User: The target is a SnoaL-like domain-containing protein from Pseudomonadota: MQAADPLAVVQRFFRRAGTAQDVSEIAELVSEDVDWFVAGDLETVPWIGRKAGRAGAAQFYAQIREQLISERFEITTFVAQGERVLALGELASRVRRTGKLIESEFAFDFVVKNGLITRFRLFEDSFAVAAACA

The starting binder is a nanobody, numbered sequentially along its chain: QVQLVESGGGLVQAGGSLRLSCAASGRIDSTYDMGWFRQAPGKEREFVAVVEGPGTAEDYAHSVKGRFTISRDNAKNTVYLQMNSLKPEDTAVYYCAVWPLNNENFNGFYWGQGTQVTVSS

Where do they meet?

Model: The site spans a helical stretch of the target bearing Arg12, Arg15 and Arg16, and a strand around Phe73. The binder's Asp33, Glu52 and Asp59 form salt bridges with the arginines, CDR3 reaches the strand, and framework Phe37 and Phe47 rest against target Thr19. Every structure and binding effect here is a model's presumably reasonable guess, not a measurement.

User: Does N103V in CDR3 enhance binding?

Model: No, predicted binding is unaltered. The binder's Asn103 lies against target Ala17 and Phe73 and hydrogen-bonds to the Gly18 backbone. Valine only grazes Gly18 and Phe73, so that bond seems dispensable. The starting design remains the parent sequence, the best so far.

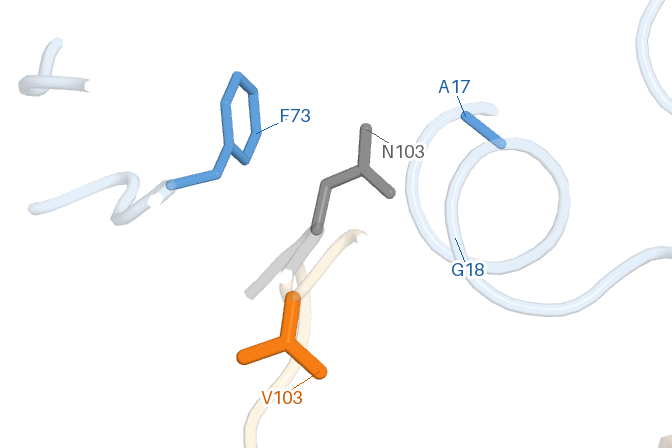
N103V beside target Ala17, Gly18 and Phe73, with the old side chain gray, the new one orange and target residues blue. Dashes in these pictures mark polar contacts in a single prediction; the text goes by what most predictions agree on, which may be fewer bonds.

User: Does A57Y+W99N+N102Y leave binding intact?

Model: No, it severely impairs predicted binding. In CDR2, Tyr57 meets target Arg12 more fully than alanine does. In CDR3, position 99 has no lasting contact either way, while Tyr102 still bonds to the target's Ile75 backbone but trades Phe73 and Glu74 for Phe78. The pose shifts, and the binder's Asp33 and Glu52 fit less closely against target Arg15. No single mutation can be blamed, and none is kept.

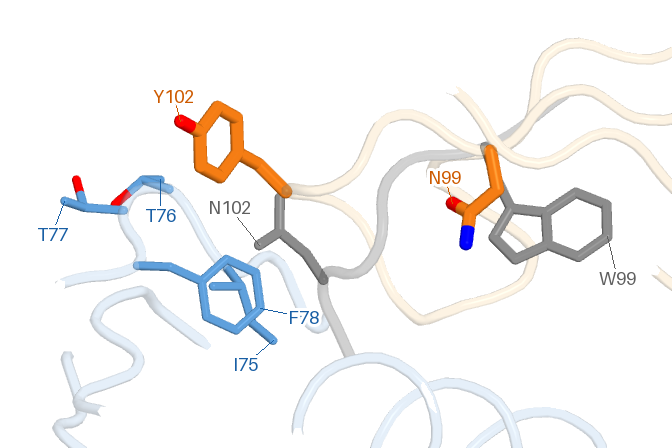
N102Y and W99N near target Ile75 through Phe78, with the old binder overlaid on the new pose.

User: If we swap in E52Q+D59M+F106L, does the binder hold on any differently?

Model: Yes, it is predicted to lose hold badly, with no reliable placement on the target. In CDR2, Glu52 pairs with target Arg12 and Arg15, and Asp59 with Arg12 and Arg16, whereas CDR3's Phe106 makes no persistent contact. Losing both negative charges is the likely cause, though this candidate cannot separate the mutations.

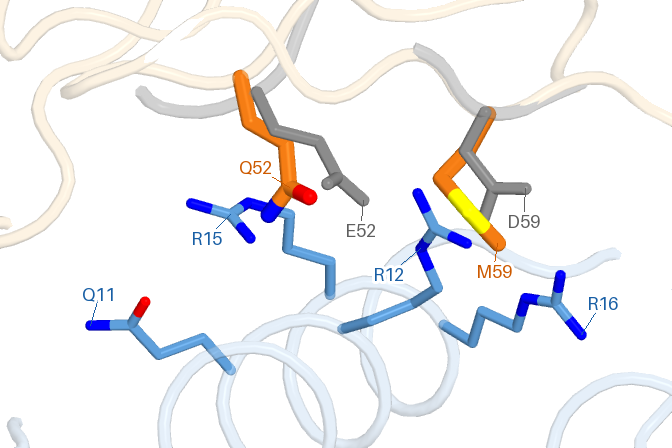
E52Q and D59M overlaid on the parent's pose, near target Arg12, Arg15 and Arg16.

User: If the binder carried G55T, would binding get stronger?

Model: Yes, it is predicted to get stronger. Gly55 in CDR2 has no regular partner, while threonine brushes target Ala8. Elsewhere, the binder's Asn105 gains a hydrogen bond to the target's Ser70 backbone. Threonine may also restrain a loop that glycine leaves flexible. This candidate becomes the parent sequence.

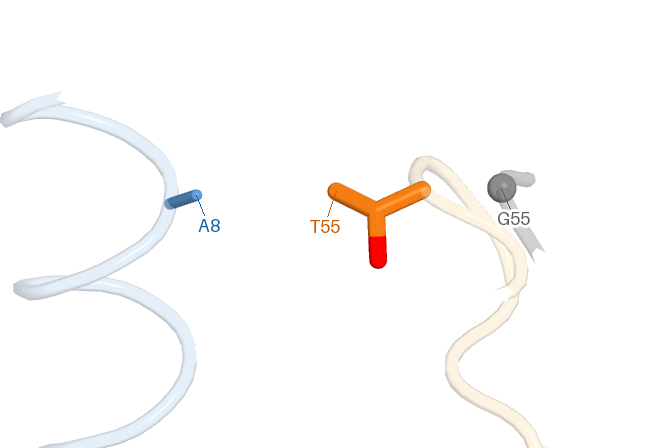
G55T beside target Ala8.

User: Is N105K harmful or helpful?

Model: Harmful, by the prediction. This CDR3 position gives up its bond to target Ser70. The lysine instead lies against target Gly18 and Arg65 and hydrogen-bonds to Gln21. Placing its positive charge near Arg65 may outweigh that bond and the new ones from binder Asn103 and Glu104. The parent sequence stands.

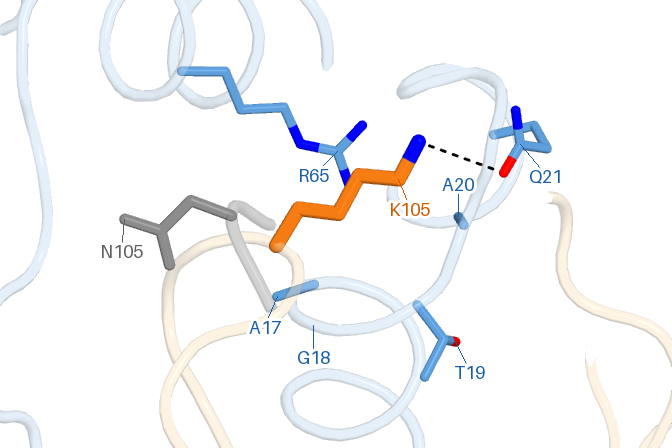
N105K near target Gly18, Gln21 and Arg65, with the old binder overlaid on the new pose.

User: Were the binder to carry P54I+T55I+N103S, how would it fare?

Model: Likely far worse than the parent sequence. Ile55 sits more snugly against target Ala8, but Ile54 keeps only a light touch on Gln11, and Ser103 slips away from Gly18 and Phe73. The binder's Asp33 also loses its salt bridge to target Arg15, which Asp59 picks up. That rearrangement may be costly, but it cannot be traced to one mutation.

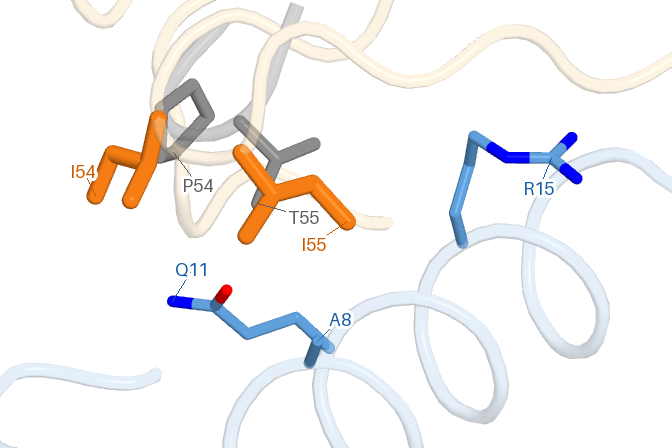
T55I and P54I near target Ala8, Gln11 and Arg15.

User: Does D59Q enhance binding?

Model: No, it sharply reduces predicted binding, leaving the binder's position uncertain. Glutamine can hydrogen-bond but cannot replace Asp59's salt bridges to target Arg12 and Arg16. This lone mutation suggests that the charge matters.

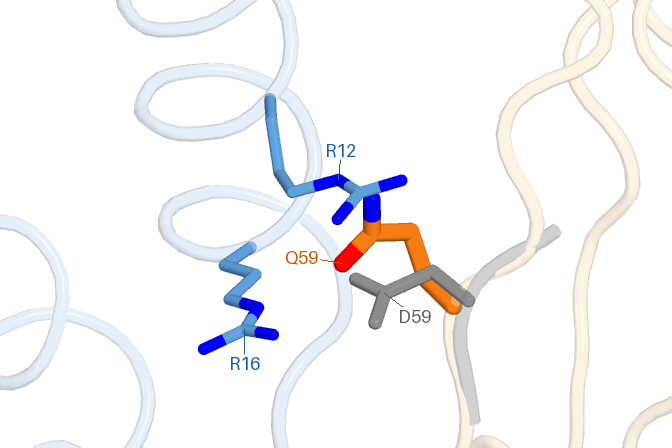
D59Q overlaid on the parent's pose, near target Arg12 and Arg16.

User: Does D33E in CDR1 leave binding intact?

Model: No, it impairs predicted binding. Glutamate keeps the salt bridge to target Arg15 but loses aspartate's close fit, and the binder's Leu101 comes away from target Phe14, Arg15 and Phe78. The longer side chain may unsettle its surroundings, so Asp33 stays.

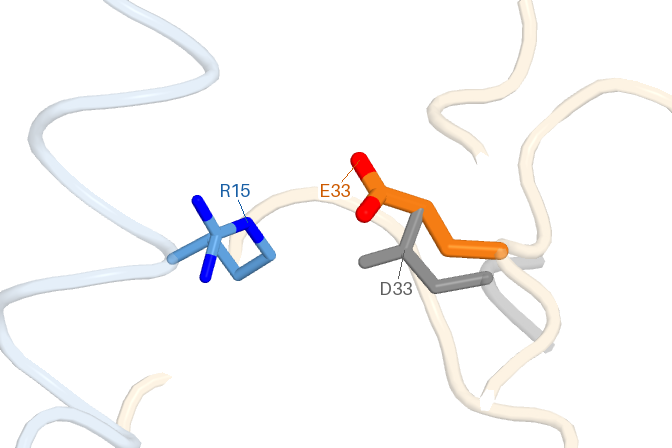
D33E beside target Arg15.

User: If we swap in L101V, does the binder hold on any differently?

Model: Yes, it is predicted to hold on better. Leu101 in CDR3 contacts target Gln11, Phe14, Arg15 and Phe78, while valine keeps only Gln11. Other contacts around target Arg12 and Arg15 loosen, but the binder's Pro54 now reaches target Met1, and Thr55 reaches Met1 and Gln2. The smaller side chain perhaps lets CDR2 settle against the target's N-terminus. The parent sequence now carries G55T+L101V.

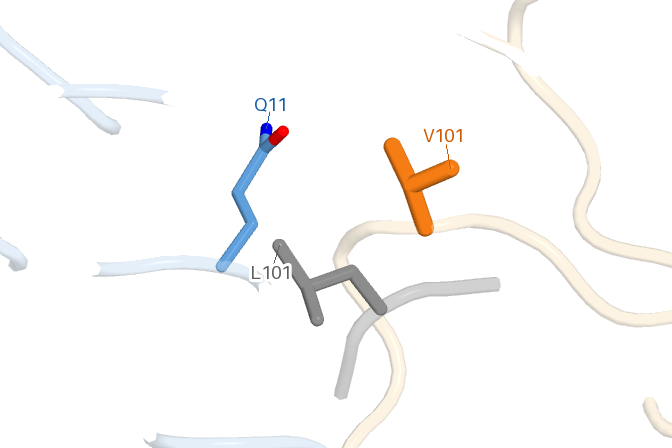
L101V beside target Gln11, with the old binder overlaid on the new pose.

User: If this parent sequence carried D59Q, would binding get stronger?

Model: No, it is predicted to weaken greatly, again without a dependable pose. The binder's Asp59 now pairs with target Arg15 and Arg16. Its partners have changed, yet the need for an acid apparently persists.

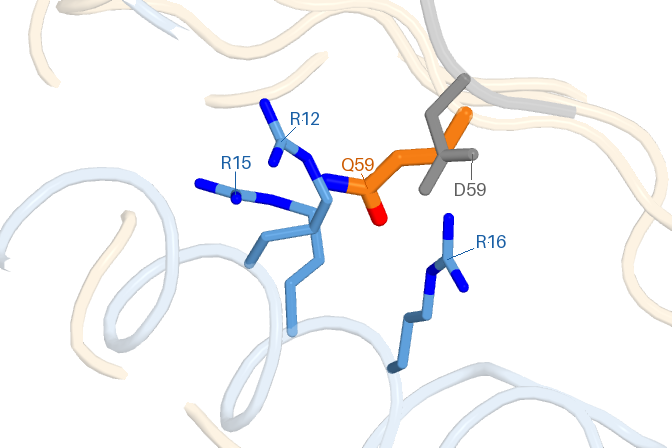
D59Q near target Arg12, Arg15 and Arg16.

User: Is D59P harmful or helpful?

Model: Very harmful, in the prediction, and no convincing complex forms. Proline removes the same salt bridges and may also distort the binder's backbone. Lost charge is the explanation it shares with glutamine.

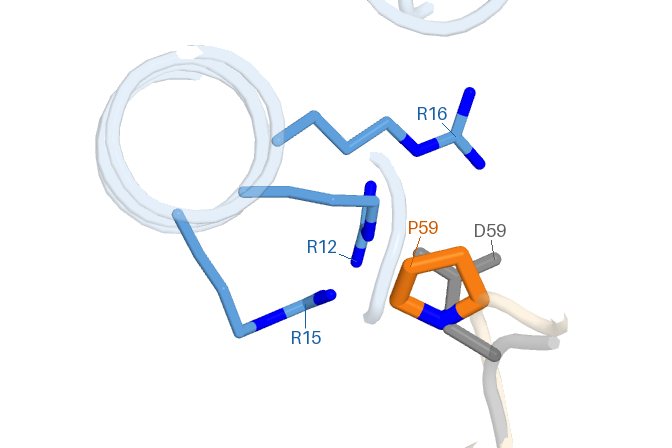
D59P overlaid on the parent's pose, near target Arg12, Arg15 and Arg16.

User: Were the binder to carry V50E, how would it fare?

Model: Likely far worse than the parent sequence, with no clear binding arrangement. Val50 in CDR2 gives target Arg15 a nonpolar surface to lean on. An acid might seem to suit arginine, but binder Asp33, Glu52 and Asp59 already pair with this one. Another could crowd like charges together or be buried unfavorably.

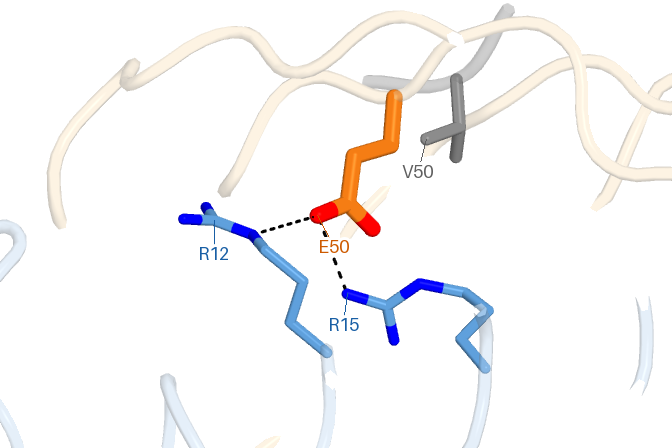
V50E near target Arg12 and Arg15.

User: Does V101I+N102K+F106Y, all in CDR3, enhance binding?

Model: No, it reduces predicted binding. Ile101 reaches target Arg15 as well as Gln11, Lys102 moves from Phe78 to Phe73, and Tyr106 loses phenylalanine's faint contact with Thr19. The pose shifts, pulling binder Pro54 off target Met1 and Val50 off Arg15. Some contacts of the Leu101 designs return, which suggests that bulk at 101 affects the pose, though it is not tested alone here.

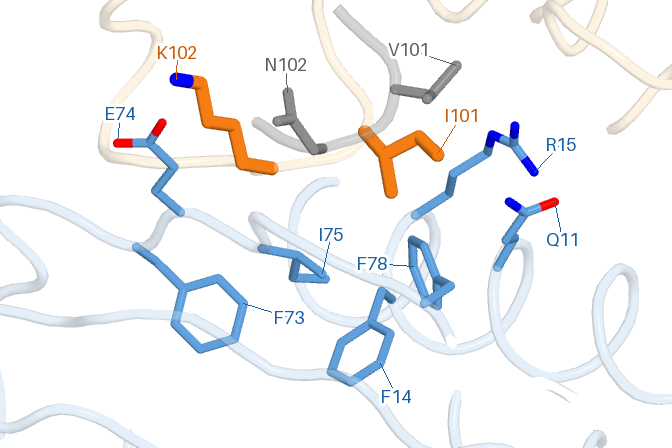
N102K and V101I near target Gln11, Arg15, Phe73 and Phe78, with the old binder overlaid on the new pose.

User: Does T55Y leave binding intact?

Model: No, it greatly impairs predicted binding. The binder's Thr55 nestles against target Met1, Gln2 and Ala3. Tyrosine instead meets Ala8 and hydrogen-bonds to Gln11, while binder Pro54 loses target Met1 and Asp59 loses its bridge to Arg15. The ring is probably too large for threonine's place.

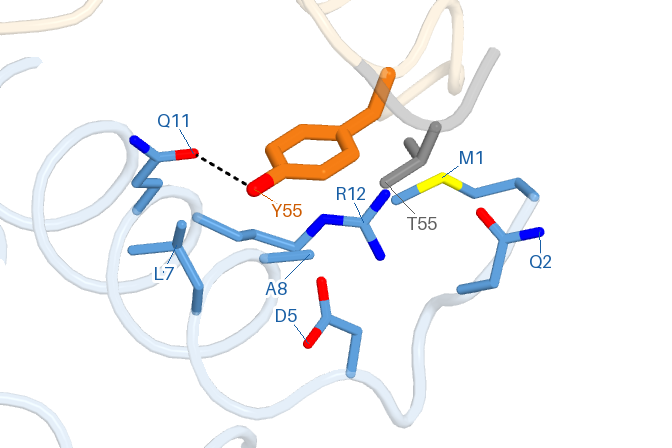
T55Y near target Met1, Gln2, Ala8 and Gln11.

User: If we swap in E104N, does the binder hold on any differently?

Model: Not really; the prediction is about the same as before. Glu104 in CDR3 rests against target Phe14 and Phe73, and asparagine against Gly18 and Phe73. This acid forms no salt bridge, which may be why its charge is expendable. The parent sequence keeps Glu104.

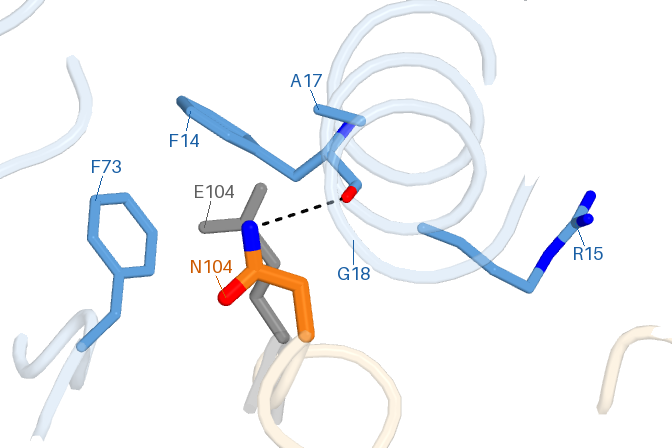
E104N near target Phe14, Gly18 and Phe73.

User: If the binder carried A57Y+N105K+F109A, would binding get stronger?

Model: Yes, it is predicted to get stronger, and this becomes the parent sequence. Where Ala57 just skims target Ala3, tyrosine lies against Ala3 and Arg12. Lys105 turns asparagine's glancing contacts into a hydrogen bond with the target's Ser70 backbone and a close fit along Arg72 and Phe73. Position 109 in CDR3 has no sustained contact either way.

The credit cannot be divided. A57Y and N105K both appear in earlier, poorer candidates, so context seems to matter: here the lysine is no longer seen beside target Arg65.

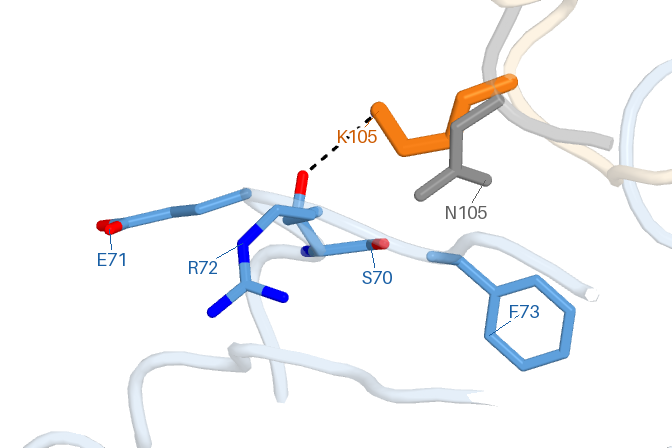
N105K beside target Ser70 through Phe73.

User: Is D33T+E52H+D59R harmful or helpful?

Model: Very harmful, according to the prediction, which yields no trustworthy pose. The binder loses the acids that pair with target Arg12, Arg15 and Arg16, and Arg59 adds a positive charge facing them. Lost attraction and added repulsion probably both contribute.

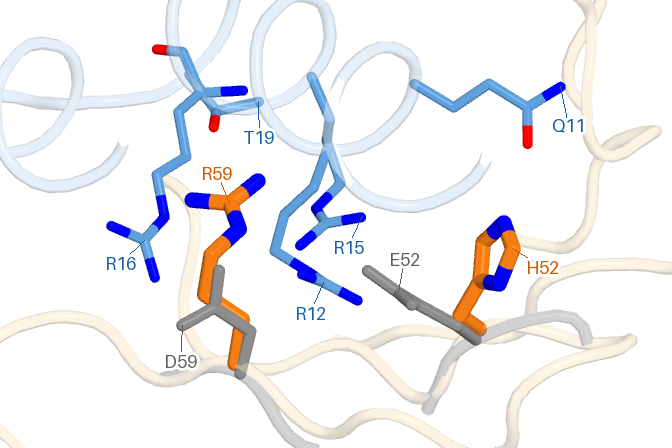
D59R and E52H overlaid on the parent's pose, near target Arg12, Arg15 and Arg16.

User: Which design comes out best?

Model: The one carrying G55T+A57Y+L101V+N105K+F109A, which is predicted to bind far better than the start and has a confidently modelled interface.

Its sequence is: QVQLVESGGGLVQAGGSLRLSCAASGRIDSTYDMGWFRQAPGKEREFVAVVEGPTTYEDYAHSVKGRFTISRDNAKNTVYLQMNSLKPEDTAVYYCAVWPVNNEKFNGAYWGQGTQVTVSS

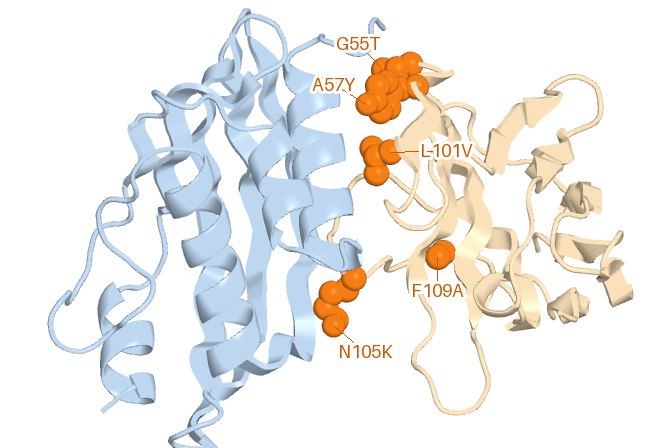
The whole final complex, with the target pale blue, the binder pale orange and side chains that differ from the start as orange spheres.

User: What does this target want from a binder?

Model: The predictions favor acids at binder positions 33, 52 and 59, facing target Arg12, Arg15 and Arg16. The evidence is clearest for Asp59. Aspartate beats glutamate at 33, while Glu52 is only ever changed alongside other residues. Nonpolar Val50 and Trp99 flank target Arg15, and Phe47 and Phe106 cover Thr19.

They also favor compact side chains at binder positions 55 and 101: threonine beside the target's N-terminus, and valine against Gln11. Binder Asn102 bonds backbone to backbone with target Ile75. Tyr57 against target Ala3 and Arg12, and Lys105 along the Ser70 strand, are supported only in combination with F109A. The binder tolerates valine at 103 and asparagine at 104.

The predictions argue against removing the paired acids, adding another at binder position 50, putting a bulky ring at 55, or letting a lysine settle near target Arg65.